Substitutions in a minibinder against a bacterial phosphoribosyltransferase domain

A methionine on a strand of the target, a bacterial phosphoribosyltransferase domain-containing protein, stands out at this site: side chains from a strand, a loop and a helix of the 63-residue starting binder gather around it. No binding was measured, and every structure and effect described here is a computer prediction.

Target: MNILQQELDEFRRTENGMVIQGANHTSRILNHKYRNKIIMSSYADLKQLTFEYDSIVCCGASGLMVVPQVAEILNKNIVVVRKHNDSGYSKFTVEGVASKKYIIVDDLICSGDTIQHILKSIKEESSQSVCCGVYCYMKDMCAYRKNDYMCKSDLGIDYL

Starting binder: MPTKTITVPYKRRGKVRELRVTFRADIDVDTVLDALRRYLRERGVDPEEIERALRLFLRKLRR

Computed backbone of the complex, before any changes:
Amino acid sequence: MNILQQELDEFRRTENGMVIQGANHTSRILNHKYRNKIIMSSYADLKQLTFEYDSIVCCGASGLMVVPQVAEILNKNIVVVRKHNDSGYSKFTVEGVASKKYIIVDDLICSGDTIQHILKSIKEESSQSVCCGVYCYMKDMCAYRKNDYMCKSDLGIDYL
Amino acid sequence: MPTKTITVPYKRRGKVRELRVTFRADIDVDTVLDALRRYLRERGVDPEEIERALRLFLRKLRR
């Protein structure tokens, strides 16, 4: 049993014939087989886009674990947006040069806060840059409903 | 008897986590919701985030 499965088992509860488990949402992408599957499925999906763009923007650990591999296969530049309270090697919120047309790649959209942070940060650094859409690589966990999370119309971008 | 597995995101202390629930398809929905509410409450999830996760669960269940 690997570390990922041990984490899922540790937070498991069985009740009335139900199995309830919780884990860090990034735990699956630490497994090399799952991560390779995500990289290849993301490549397959993004390869089919018919519009031009030059860079993929990501944020946080979940973005950095997947996006560099996908961008390499797609021959796209990467732009990294740092979270507000990140300490690190750079004082800049945006690292890299956002192209005139870019897409966002992230694991999922929950509240939309990460996507809004990315959009605001890129706009401040490069007012000419346009987001052509957002791709979520954990498709089974995405939520877009207005009642629960930022809906598509509230974010003002396409979901790819 | 067939089972269902539903996965939804939830936030705990500012971090996104996954909630995975496997249950019999004929189970009483309110029983599932009560169990999920207790589980999330015991893990220290804010009430607002608990209710958001439960709404997402119901939306996926009704699909």

That methionine is target M18. The binder's second strand pairs with target V19, Q21 and A23 through backbone hydrogen bonds, its first helix covers M18 and I20, and its second helix reaches the loop around target D148. Each variant is compared with the reference, the best design so far, which at first is the starting binder.

What does L19F do in the binder's second strand?

Result: Predicted affinity falls. The leucine only grazes target I20 and Q21, and with phenylalanine the binder cannot be placed reliably. The ring may be too bulky beside the paired strands.

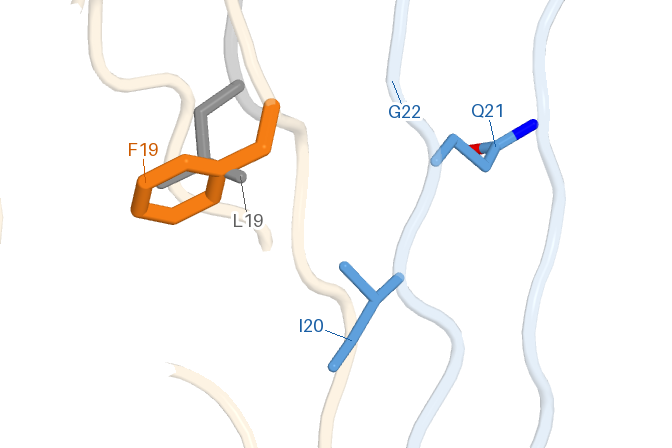
L19F near target I20, Q21 and G22, with the old side chain gray, the new one orange and target residues blue. Only one of the repeated predictions is pictured each time, with dashes for its possible hydrogen bonds; the text follows the consensus of the predictions, so the two can differ.

How does E42K, a charge reversal in the first helix, fare?

Result: It lowers predicted affinity, and the binding pose becomes uncertain. The glutamate forms a salt bridge with target R13, so lysine probably replaces attraction with repulsion.

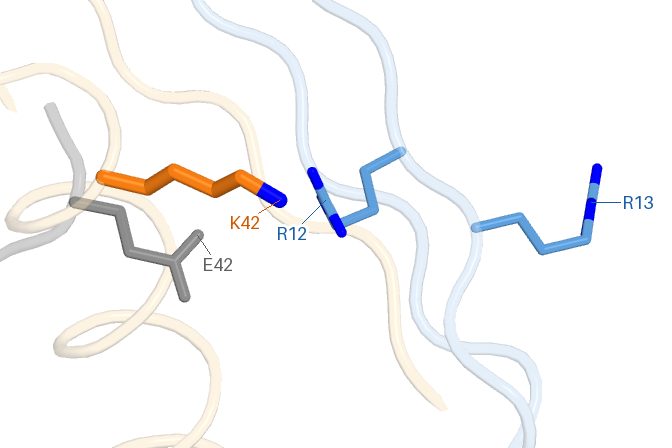
E42K beside target R12 and R13.

What follows from T22F/R52Y, in the second strand and second helix?

Result: Predicted affinity drops, and no dependable pose emerges. Binder T22 pairs its backbone with target V19, while R52 has no steady partner. Losing threonine, a good strand former, might disturb the pairing, but the two effects cannot be separated.

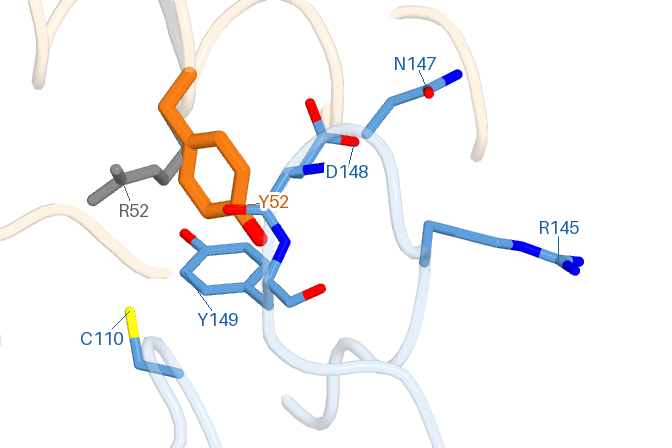
R52Y near target R145, D148 and Y149, with the variant laid onto the earlier design's pose.

What happens with Y39V in the first helix?

Result: Predicted affinity rises, and this variant becomes the reference. The tyrosine hydrogen-bonds to the backbone of target F11 and G22 and lies against R13, I20 and Q21. Valine gives up those bonds and sits against F11 and I20, suggesting that this greasy patch prefers a compact side chain. Binder R17 also gains a salt bridge to target D9.

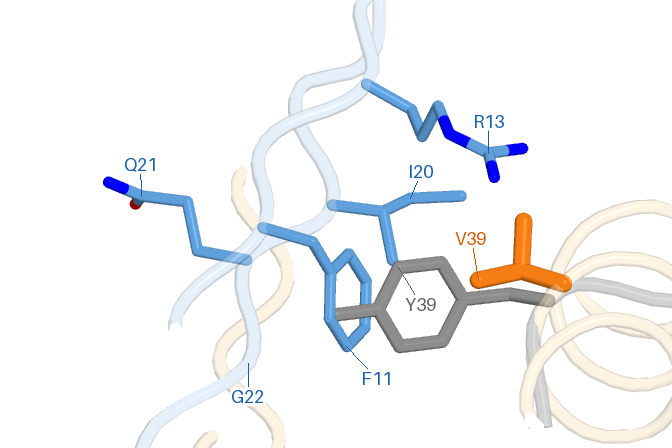
Y39V among target F11, R13, I20, Q21 and G22.

Does F23Y, at the end of the second strand, matter?

Result: Predicted affinity holds about level, so the reference stays. Either ring rests on target M18, and the added hydroxyl appears to be tolerated. A new backbone pairing between binder R24 and target G17 brings no clear benefit.

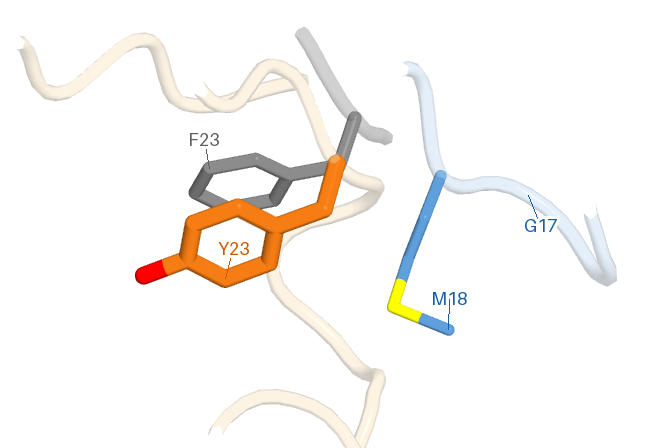
F23Y next to target G17 and M18.

What is the effect of R52W in the second helix?

Result: There is little change in predicted affinity, and the substitution is not kept. The arginine lies near the like charge of target K152, whereas tryptophan lies against Y144, R145 and D148. The contacts do not explain why this apparent improvement earns nothing.

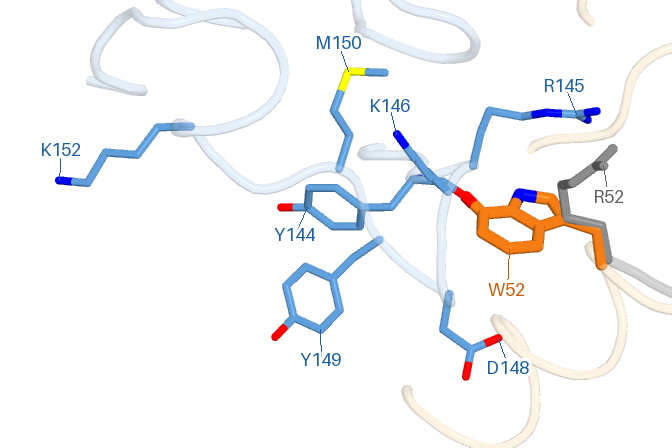
R52W near target Y144, R145, D148 and K152.

How does the second strand respond to V16E/R20H?

Result: Predicted affinity falls steeply, with no trustworthy pose. In the reference, binder V16 touches target H25 and L108, and R20 pairs its backbone with target Q21. A charge against nonpolar L108 is a plausible cost, although histidine may share the blame.

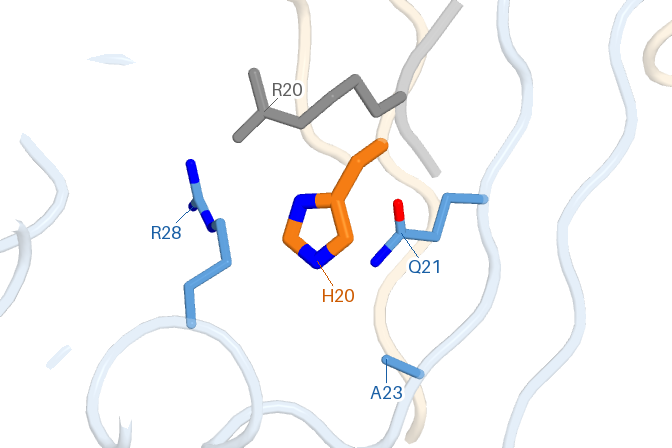
R20H near target Q21, A23 and R28.

What comes of K11R in the first strand?

Result: Predicted affinity is essentially unchanged, and lysine stays. It leans on target C110, while arginine meets S111 and hydrogen-bonds to it. Either long, positive side chain seems to suit this loop.

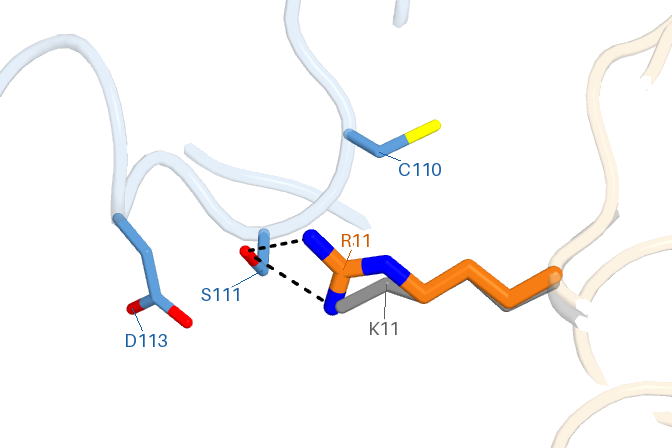
K11R by target C110, S111 and D113.

And L36Y in the first helix?

Result: This leaves predicted affinity about where it was and is not carried forward. Leucine touches target I20, but tyrosine finds no lasting partner. Binder V21 now reaches I20, which may compensate.

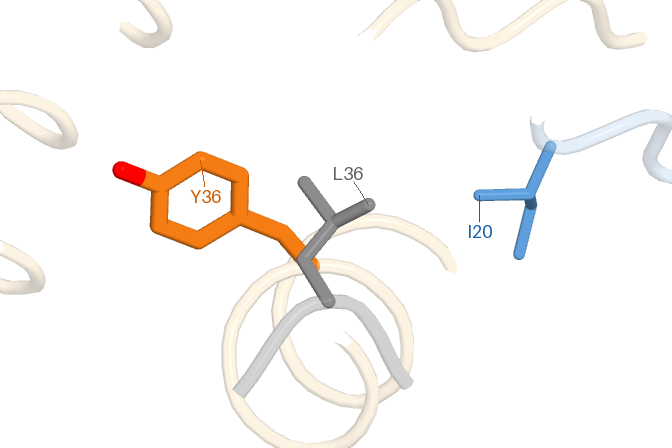
L36Y near target I20.

What does R20K/R52K do, exchanging arginines for lysines?

Result: Predicted affinity declines. Binder K20 keeps the backbone pairing with target Q21, and K52 only brushes target D148. The like-charge approaches to target R28 and K152 disappear, so the contacts offer no clear reason for the decline or for blaming either substitution.

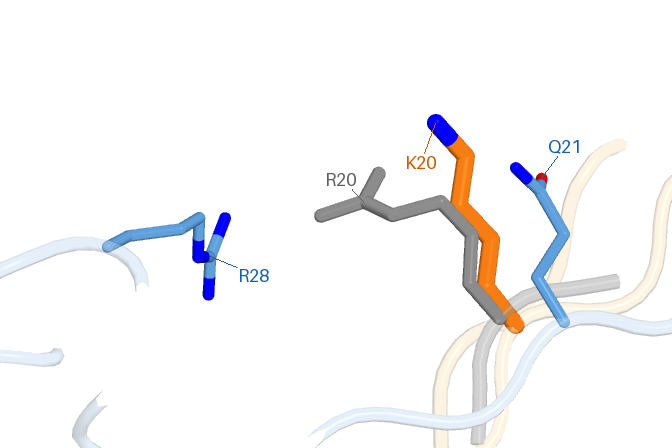
R20K beside target Q21 and R28.

How does R17P/R59E, in the second strand and second helix, turn out?

Result: The pair lowers predicted affinity and leaves the binder's position in doubt. Binder R17 forms salt bridges with target E7 and D9, as R59 does with D148. Proline removes a charge and tends to disrupt strands, while glutamate would face another acid; either could account for the loss.

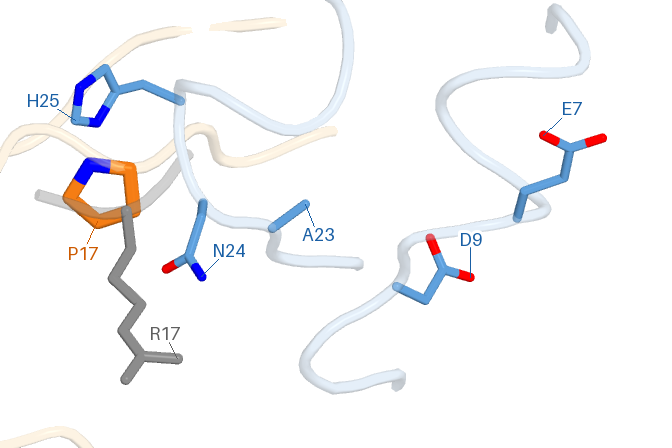
R17P near target E7, D9, A23, N24 and H25.

What happens with E18V in the second strand?

Result: Predicted affinity rises sharply, making this the reference. Valine loses the glutamate's salt bridge to target R28 but keeps the backbone pairing with A23 and the contacts with H25 and M141. A nonpolar, strand-favoring side chain probably suits that setting better than a charge. Elsewhere, binder K11 gains a salt bridge to target D113, and R52 settles against target S111.

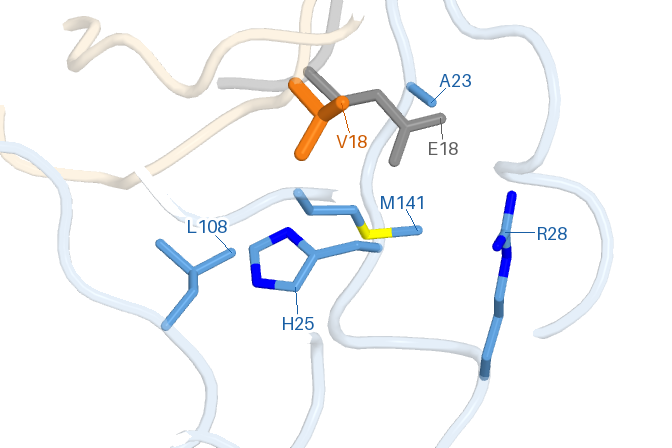
E18V among target A23, H25, R28, L108 and M141.

What does R52E do in the second helix?

Result: A large fall in predicted affinity follows. Arginine now rests on target S111, whereas glutamate hardly reaches Y144 and Y149. Binder K11 also loses its bonds to target S111 and D113. Since uncharged tryptophan was tolerated in an earlier reference, the trouble may be the added negative charge near an acidic stretch of the target.

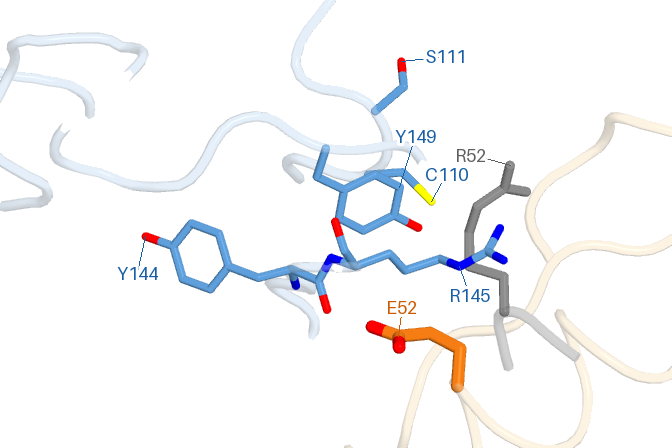
R52E near target S111, Y144 and Y149.

What about L56I/R63Q, in the second helix and at the binder's tail?

Result: Predicted affinity goes up, and both substitutions enter the reference. Isoleucine touches target A143 just as leucine does. Glutamine removes a positive charge beside target R145 and hydrogen-bonds to R145 and D148. That is an appealing explanation, but neither substitution is tested alone. Binder L19 also gains contact with target I20, and K60 with target R145.

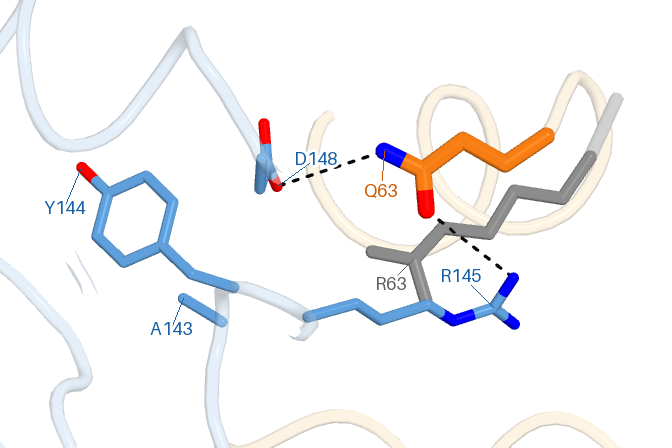
R63Q near target A143, Y144, R145 and D148.

How does K60L fare in the second helix?

Result: Predicted affinity falls a long way. Lysine hydrogen-bonds to the backbone of target D140 and C142 and lies along R145. Leucine cannot make those bonds and only skims C142 and A143, which suggests that this loop needs a long side chain with a hydrogen-bond donor at its tip.

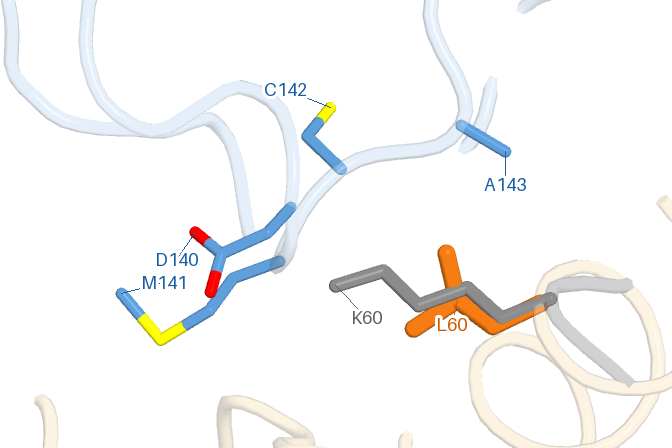
K60L by target D140, C142 and A143, with the old binder laid onto the new pose.

What does V39Y do, returning tyrosine to the first helix?

Result: Predicted affinity falls, so valine stays. Tyrosine touches target F11 and I20 but loses valine's contact with R13 and does not recover its original hydrogen bonds. Binder L19 also loses target I20. As before, the smaller side chain seems to fit better.

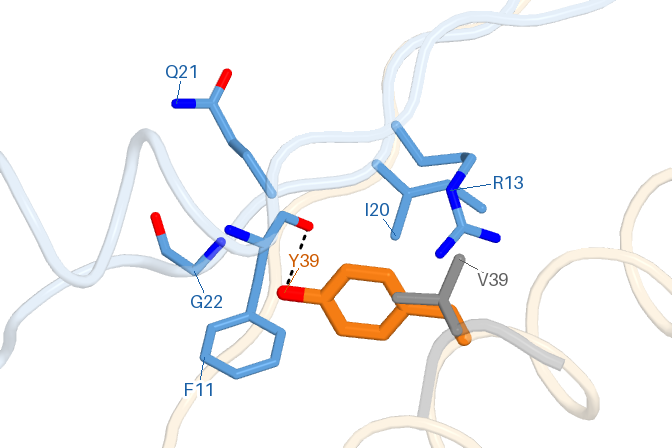
V39Y among target F11, R13, I20, Q21 and G22.

The best design overall carries E18V/Y39V/L56I/R63Q. Its predicted affinity is far above that of the start, and its interface is modelled with confidence.

Final binder: MPTKTITVPYKRRGKVRVLRVTFRADIDVDTVLDALRRVLRERGVDPEEIERALRIFLRKLRQ

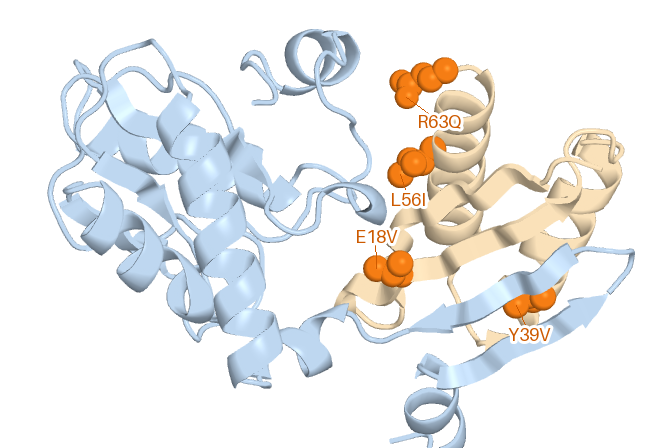
The final complex, with the target pale blue, the binder pale orange and side chains that differ from the start as orange spheres.

The predictions favor a binder whose positions 18, 20 and 22 pair with the backbone of target A23, Q21 and V19, with compact nonpolar side chains alongside. Valine is preferred to glutamate at binder 18, against target H25 and M141, and to tyrosine at binder 39, against target F11 and I20. Binder F23, V32 and A35 cover target M18, with tyrosine also accepted at 23.

Around this core, the predictions favor matched polar groups: an acid at binder 42 for target R13, lysine or arginine at 11 for target S111, and lysine at 60 for the backbone of target D140 and C142. Glutamine at 63, facing target R145 and D148, is supported only together with isoleucine at 56.

They disfavor phenylalanine at binder 19, lysine at 42, glutamate at 52 and leucine at 60. Keeping binder V16, R17, R20, T22 and R59 also looks prudent, although each is changed only as part of a pair.